Designing a nanobody against a DUF192 protein

How does a binder grip a surface where oily side chains lie among acidic ones? Covering the first is favorable, but taking water from the second has a price. This site on a DUF192 domain-containing protein from Halobacteria poses that problem.

The target: MLFVHDRPGTHAYVMRDMAFPLDIVFVASNGTVTRIHHAELPPAGTRDSDLTRYRGTGKYVLEVPYGYTNETGISVGDTVDIDGYDG

The starting nanobody: QVQLQESGGGLVQPGGSLRLSCTASESISSLDVVGWYRQISGKERELVARIYSLVTKTDYSDSVKGRFTITRDNTKNTVYLQMNSLKRGDTAVYYCNAGFFRGIRFYDIWGQGTQVTVSS

Folding the sequences together gives this model.
Amino acid sequence: MLFVHDRPGTHAYVMRDMAFPLDIVFVASNGTVTRIHHAELPPAGTRDSDLTRYRGTGKYVLEVPYGYTNETGISVGDTVDIDGYDG
Amino acid sequence: QVQLQESGGGLVQPGGSLRLSCTASESISSLDVVGWYRQISGKERELVARIYSLVTKTDYSDSVKGRFTITRDNTKNTVYLQMNSLKRGDTAVYYCNAGFFRGIRFYDIWGQGTQVTVSS
């Protein structure tokens, strides 16, 4: 899933109501990967205020299956082809 | 099922060039990583080059850097391996490989291979 923010900046994501764990990939305006989080599901009953904040700086955020970046070899500093993404 | 078909192998003299093609039965843009591996007789299969769908990145083994180039043509559902300055040590069966997610599950598929022989 691709999230596009109005402006580049620091954003925080949480694993609210997710059915499966994710890789959370922050991407700058120029397409550069700036941060990768390997986000697991929170324990059952975790309050919203206790959810882990997955922070990064960018314009785009990709949510892909947990382990996607490992299996495909994606690293910080790589350039994402946002126009080609159909995830 | 996604299927991969290699072509373009053959016999070439040292210093020569070949271009391998790997054509997918589905859109190549839906495959997360496509690569070329080779098996030199008597050895294990080894990575040659990979190209990615999500990122504009290519990986090469040290033994082929500067001589081989991997590219993708989404309109033809084909990944190419341009092999220049070929050496006798490049003789191998070359295999196309694709990795991709469907939902949360990762799949890994192989073509049948194409022979490249570098000999005078």

Every structure and effect here comes from comparing computed interfaces, with nothing measured. Numbering is sequential along each chain. Changed residues always belong to the nanobody, and the partners they touch to the target.

Do Asp32 to Asn and Leu54 to Gln help or hurt? In CDR1, Asp32 hydrogen-bonds to target Tyr68 and touches Thr72. In CDR2, Leu54 lies among Leu62, Tyr68, Ile74, Val80 and Tyr85, pairing backbones with Asp81. Neither, by prediction, so the start remains the current lead. Asn32 keeps only Thr72, while Gln54 touches Thr72 and Ile74 and hydrogen-bonds to Tyr85, perhaps offsetting the lost contacts.

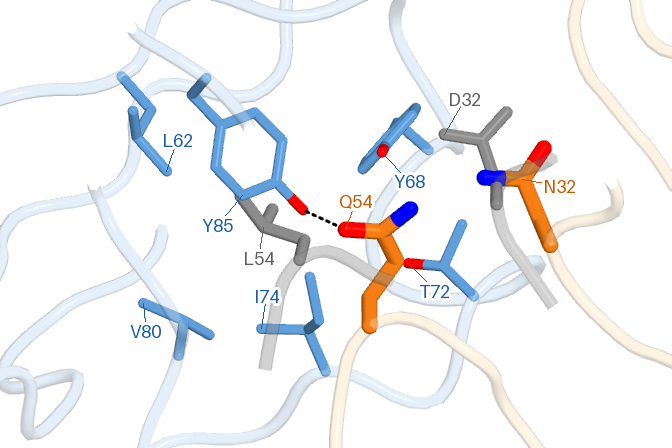
Leu54 to Gln and Asp32 to Asn, with old side chains gray, new ones orange, and target residues including Tyr68 and Tyr85 blue. The close-ups each come from a single predicted structure, whose polar contacts are dashed; a bond that most other predictions lack is treated as absent in the text.

Should Phe101 to Ser go forward? This CDR3 ring rests against target Pro65, Tyr68 and Glu71. No; predicted binding weakens. The mutant cannot be placed reliably, plausibly because serine is too small to cover that patch.

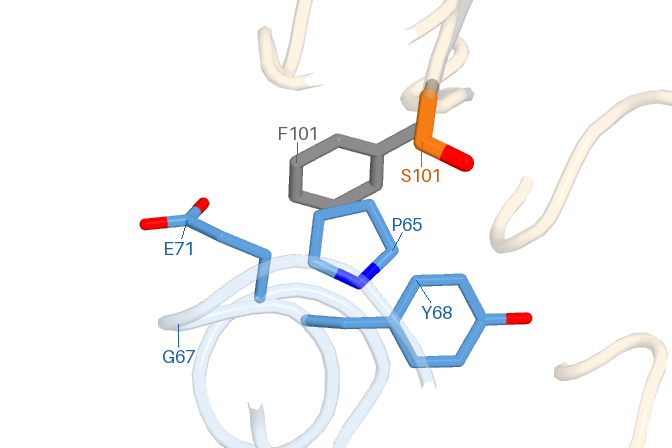
Phe101 to Ser beside target Pro65, Tyr68 and Glu71.

Do Asp32 to Met, Tyr52 to Phe and Phe106 to Leu cost us anything? Asp32 bonds to Tyr68, Tyr52 in CDR2 covers Thr72 and Gly73, and Phe106 in CDR3 touches Glu71. Yes, modelled binding drops. Without a dependable structure, we cannot divide the blame.

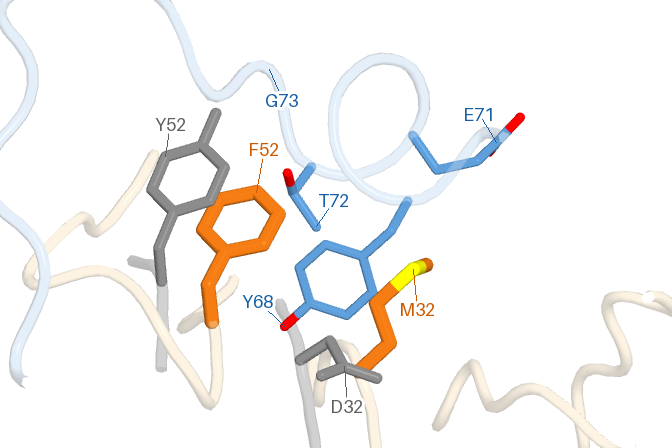
Asp32 to Met and Tyr52 to Phe near target Tyr68, Thr72 and Gly73.

How would you characterise Leu54 to Val, Phe101 to Ser and Phe106 to His, which alter contacts with target Val80, Tyr68 and Glu71 respectively? Predicted binding is impaired. No clear arrangement emerges, and the serine, already unfavorable alone, may be explanation enough.

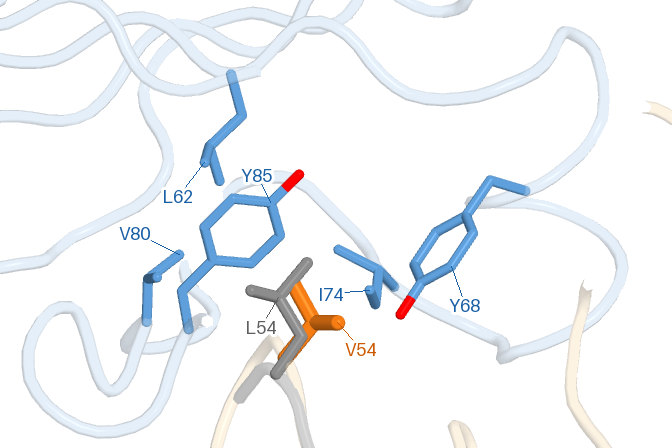
Leu54 to Val, overlaid on the earlier pose, among target Ile74, Val80 and Tyr85.

Do Lys57 to Arg and Phe106 to Met make a better or worse binder? Lys57 in CDR2 forms a salt bridge with Asp78 and hydrogen-bonds to the Gly73 backbone; Phe106 meets Glu71. A worse one, as computed, with uncertain placement. Arginine preserves the charge, so its shape or the missing ring may be responsible.

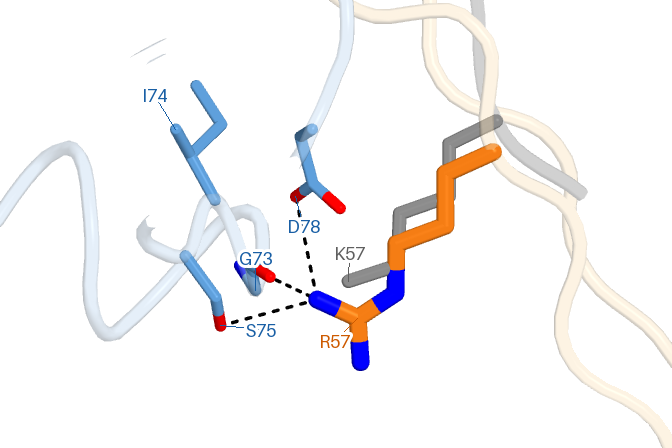
Lys57 to Arg near target Gly73 and Asp78.

How do you rate Thr56 to Ile? This CDR2 threonine bonds to the backbone of target Thr79 through both its backbone and its hydroxyl. Beneficial, by prediction, and it becomes the current lead. Ile56 retains the backbone bond and leans on Asp81, suggesting that added packing outweighs the hydroxyl.

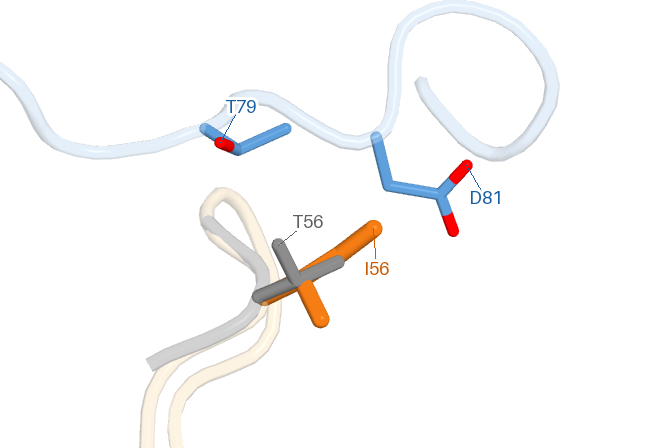
Thr56 to Ile beside target Thr79 and Asp81.

Do Tyr52 to Lys, Ile104 to Leu and Phe106 to Leu hurt or help? The old residues touch Thr72, Phe20 and Glu71 respectively. They hurt predicted binding badly. Removing two aromatic rings may be why, though there is no trustworthy complex to inspect.

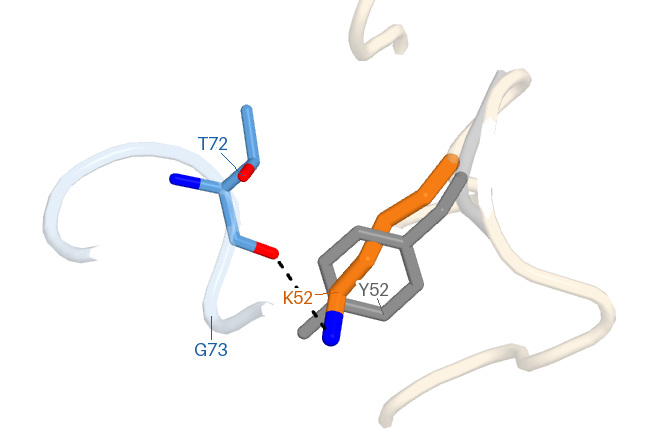
Tyr52 to Lys near target Thr72 and Gly73.

Should Ile28 to Leu in CDR1, with Ile104 to Thr and Arg105 to Glu in CDR3, go forward? Only Ile104 has a steady partner, Phe20. Yes; computed binding improves, and all three join the current lead. Thr104 still meets Phe20, while nanobody Ile56 gains packing against Thr79 and Val80, and Leu54 leaves Leu62. The loops may settle differently, but no single change can claim credit.

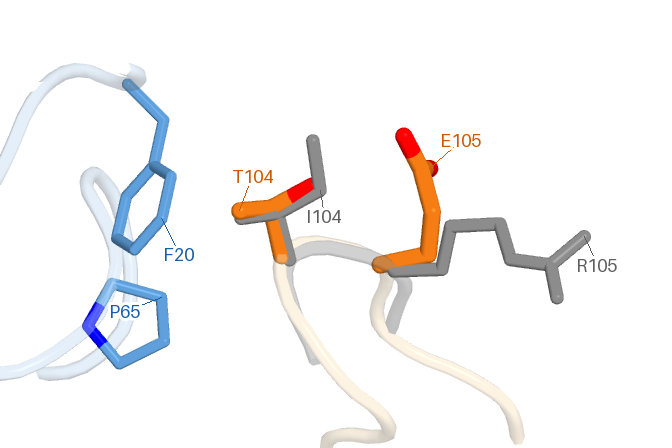
Ile104 to Thr and Arg105 to Glu with target Phe20 and Pro65.

Is there a price for Leu54 to Arg, Lys57 to Ile and Phe106 to Tyr? Leu54 nestles against Ile74, Val80 and Tyr85, Lys57 pairs with Asp78, and Phe106 touches Glu71. Yes, a steep one in predicted binding. Placement is unresolved, but putting charge in an oily patch and removing a salt bridge are both plausible causes.

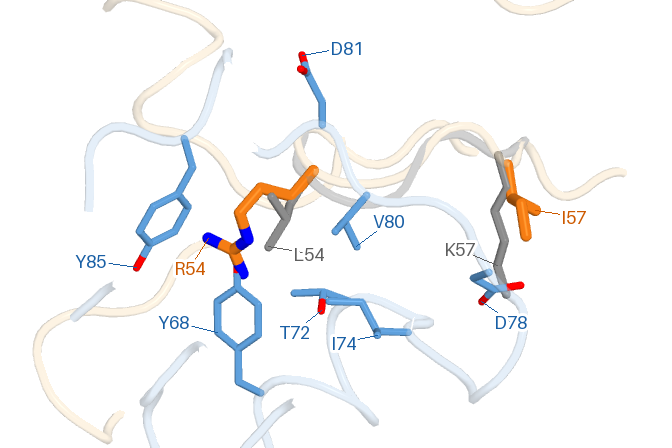
Leu54 to Arg and Lys57 to Ile, overlaid on the earlier pose, near target Ile74, Asp78 and Tyr85.

What follows from Ser29 to Phe in CDR1 and Gly103 to Pro in CDR3? The originals only graze Asp86 and Pro65 respectively. Modelled binding is impaired. Phe29 finds no steady partner and Pro103 still only grazes Pro65, while nanobody Asp32 and Ile56 lose packing, perhaps through altered loop shapes.

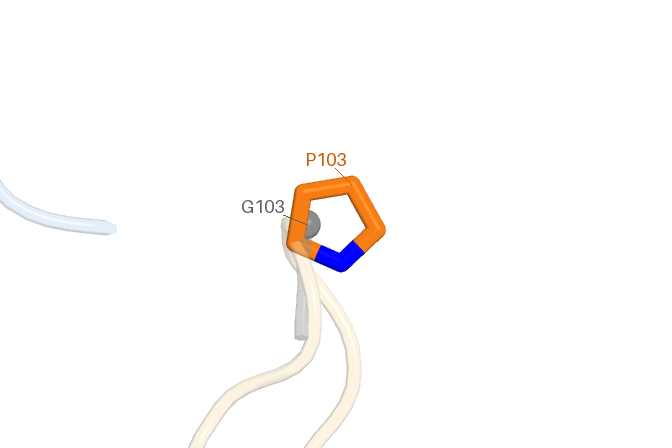
Gly103 to Pro, with no target residue near enough to draw.

Is the binder better or worse with Val34 to Met in CDR1 and Ser53 to Lys in CDR2, where neither original has a lasting target contact? Better, by prediction, and both enter the current lead. Met34 has no steady partner and Lys53 merely brushes Tyr68, so contacts do not explain the gain.

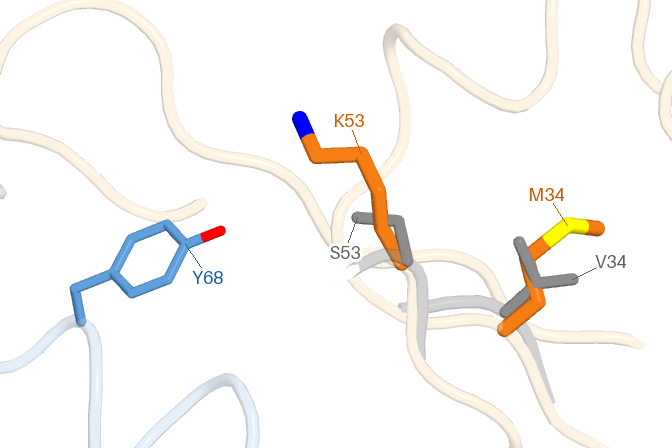
Ser53 to Lys and Val34 to Met with target Tyr68.

How would you rate Arg50 to Lys with Ile56 to His? In CDR2, Arg50 has no regular partner, whereas Ile56 lies along Thr79, Val80 and Asp81. Very harmful, as computed. Lys50 stays unengaged, His56 loses the backbone bond and most packing, and nanobody Asp32 releases Tyr68. Histidine may fit this stretch poorly, though it is not tested alone.

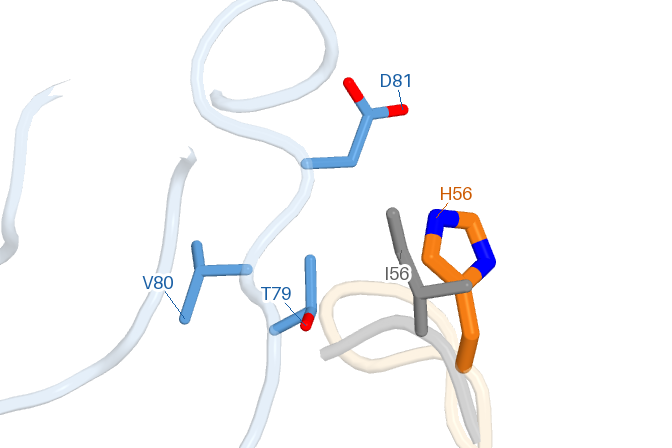
Ile56 to His beside target Thr79, Val80 and Asp81.

Does Asp32 to Ser help or hurt, at the contact with target Tyr68 and Thr72? It hurts predicted binding greatly. Serine holds neither partner, and CDR2 contacts loosen too. Since the earlier asparagine mutant holds level without the Tyr68 bond, the likely problem includes losing the reach to Thr72.

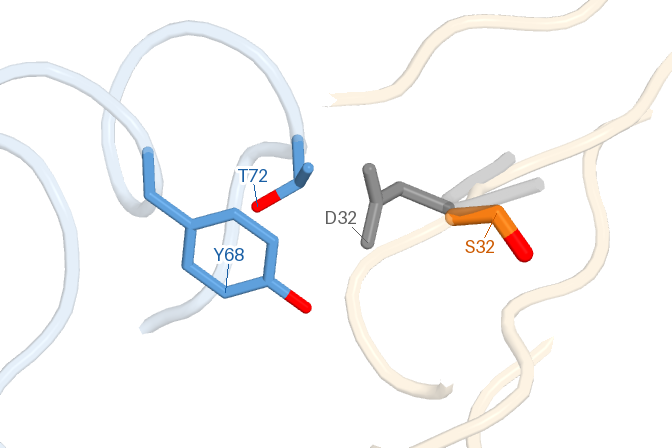
Asp32 to Ser near target Tyr68 and Thr72.

Should we adopt Tyr52 to Ile, replacing the ring over target Thr72 and Gly73? No; expected binding declines. Ile52 keeps both partners and adds Ile74, but nanobody Ile56 and Lys57 lose packing. The branched side chain may shift the loop at its neighbors' expense.

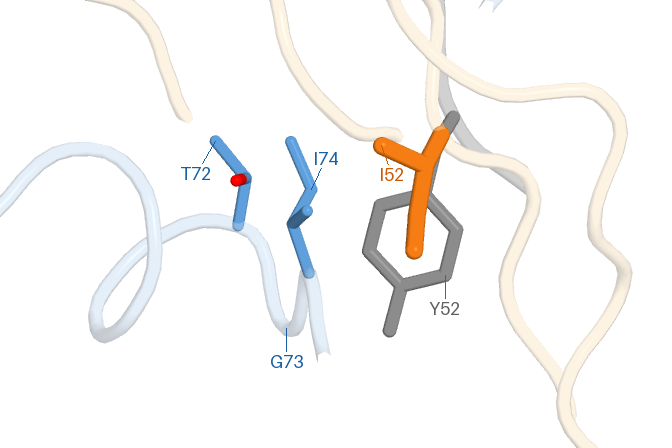
Tyr52 to Ile against target Thr72, Gly73 and Ile74.

Do Asp32 to Arg, Lys53 to Ile and Val55 to Gln cost anything? Asp32 bonds to Tyr68, Lys53 skims it, and Val55 in CDR2 sits against Ile74, Asp78 and Val80. Yes, predicted binding falls sharply. No convincing complex forms; arginine and glutamine may crowd places that suit shorter residues.

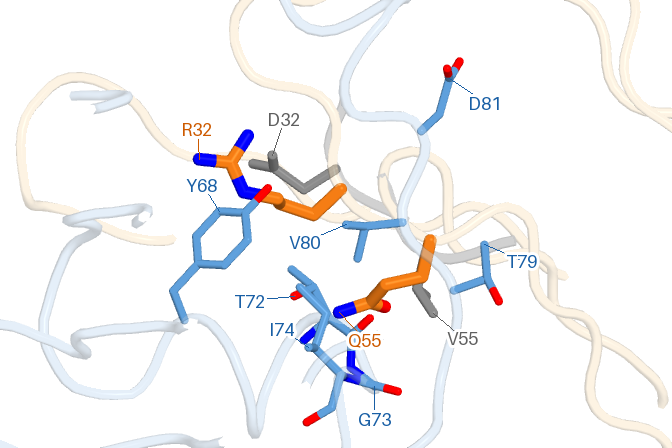
Val55 to Gln and Asp32 to Arg, overlaid on the earlier pose, near target Tyr68, Ile74 and Val80.

How would you characterise Phe106 to Glu, where the ring rests on target Glu71? Computed binding is severely impaired. Glu106 still touches Glu71, bringing two negative charges together, so repulsion probably compounds the loss of the ring.

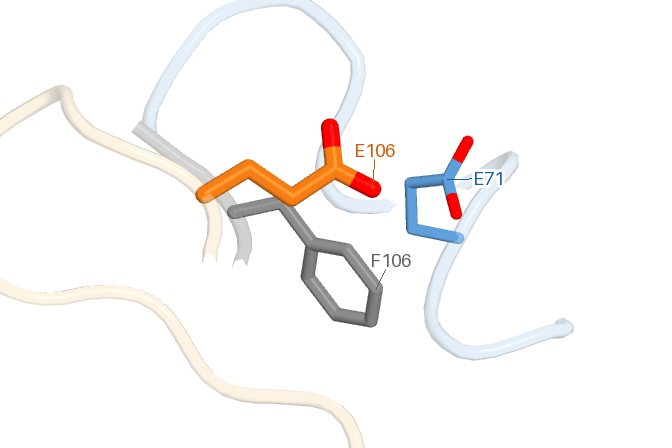
Phe106 to Glu beside target Glu71.

Do Val55 to Ala, Thr104 to Val and Glu105 to Arg give a better or worse binder? Val55 contacts Ile74, Asp78 and Val80, Thr104 meets Phe20, and Glu105 has no steady partner. Worse, by prediction. Val104 keeps Phe20 and Arg105 stays unengaged, but Ala55 only skims the surface, making lost packing a reasonable suspect.

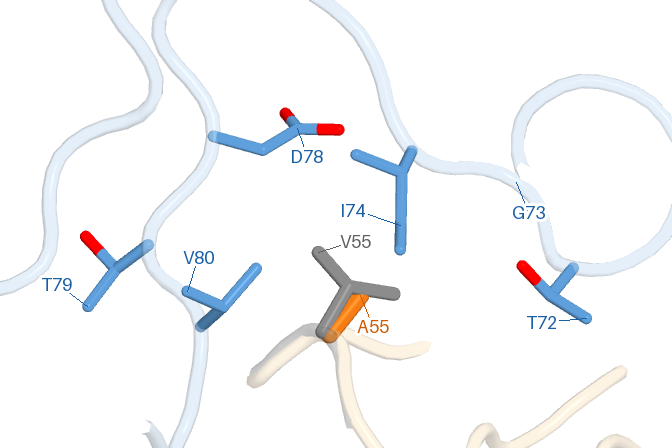
Val55 to Ala near target Ile74, Asp78 and Val80.

What is your rating of Leu54 to Arg, Ile56 to Val and Lys57 to Ile? The originals grip the target loop from Gly73 to Asp81. Very harmful to modelled binding, with no reliable placement. Arg54 and Ile57 also appear together in an earlier large loss, which casts suspicion on the pair without separating them.

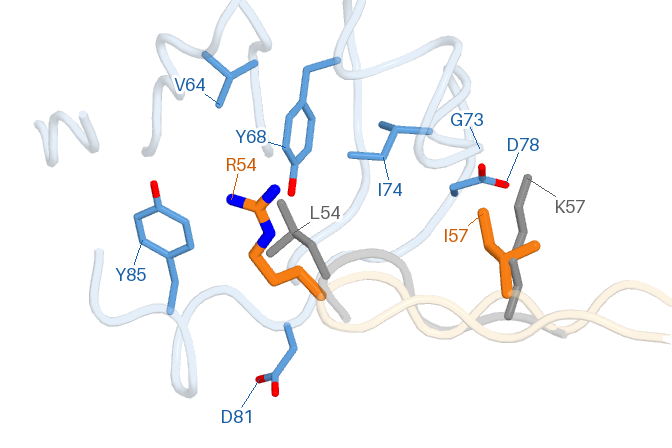
Leu54 to Arg and Lys57 to Ile, overlaid on the earlier pose, near target Ile74, Asp78 and Asp81.

Do Arg50 to Ser, Phe101 to Leu and Gly103 to Tyr help or hurt? Arg50 lacks a steady partner, Phe101 covers Pro65, Tyr68 and Glu71, and Gly103 brushes Pro65. They hurt predicted binding severely. Ser50 gains nothing, Leu101 misses Glu71, and Tyr103 only grazes Phe20 and Pro65. Nanobody Ile56 also loses packing. As with serine at 101, the missing ring may matter.

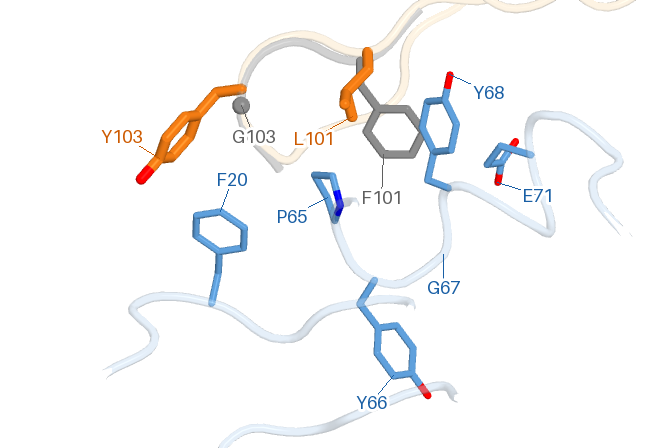
Phe101 to Leu and Gly103 to Tyr near target Phe20, Pro65, Tyr68 and Glu71.

The best design overall carries Ile28 to Leu, Val34 to Met, Ser53 to Lys, Thr56 to Ile, Ile104 to Thr and Arg105 to Glu. It is predicted to bind far better than the start, with moderate confidence in its interface.

Its sequence: QVQLQESGGGLVQPGGSLRLSCTASESLSSLDVMGWYRQISGKERELVARIYKLVIKTDYSDSVKGRFTITRDNTKNTVYLQMNSLKRGDTAVYYCNAGFFRGTEFYDIWGQGTQVTVSS

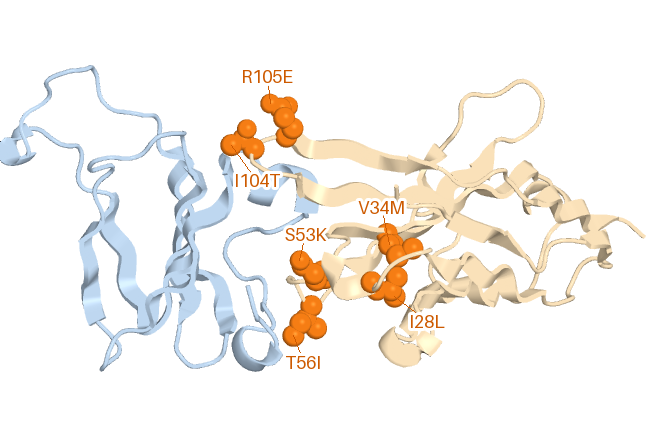
The final complex, with the target pale blue, the nanobody pale orange, and side chains differing from the start as orange spheres.

So what does this target want? The predictions favor a CDR2 that pairs backbones with target Thr79 and Asp81, offers nonpolar Leu54, Val55 and Ile56, and sets Lys57 against target Asp78. Around it, they favor nanobody Asp32 at target Tyr68 and Thr72, and aromatic rings at nanobody positions 52, 101 and 106. There is some latitude: the nanobody tolerates Asn32 with Gln54, and its Thr104 suffices to reach target Phe20.

The predictions argue against serine at nanobody positions 32 or 101, isoleucine at 52, and an acid at 106 facing target Glu71. Less certainly, because these changes come in groups, they also disfavor nanobody Arg54, Ala55, Gln55, His56 and replacing Lys57.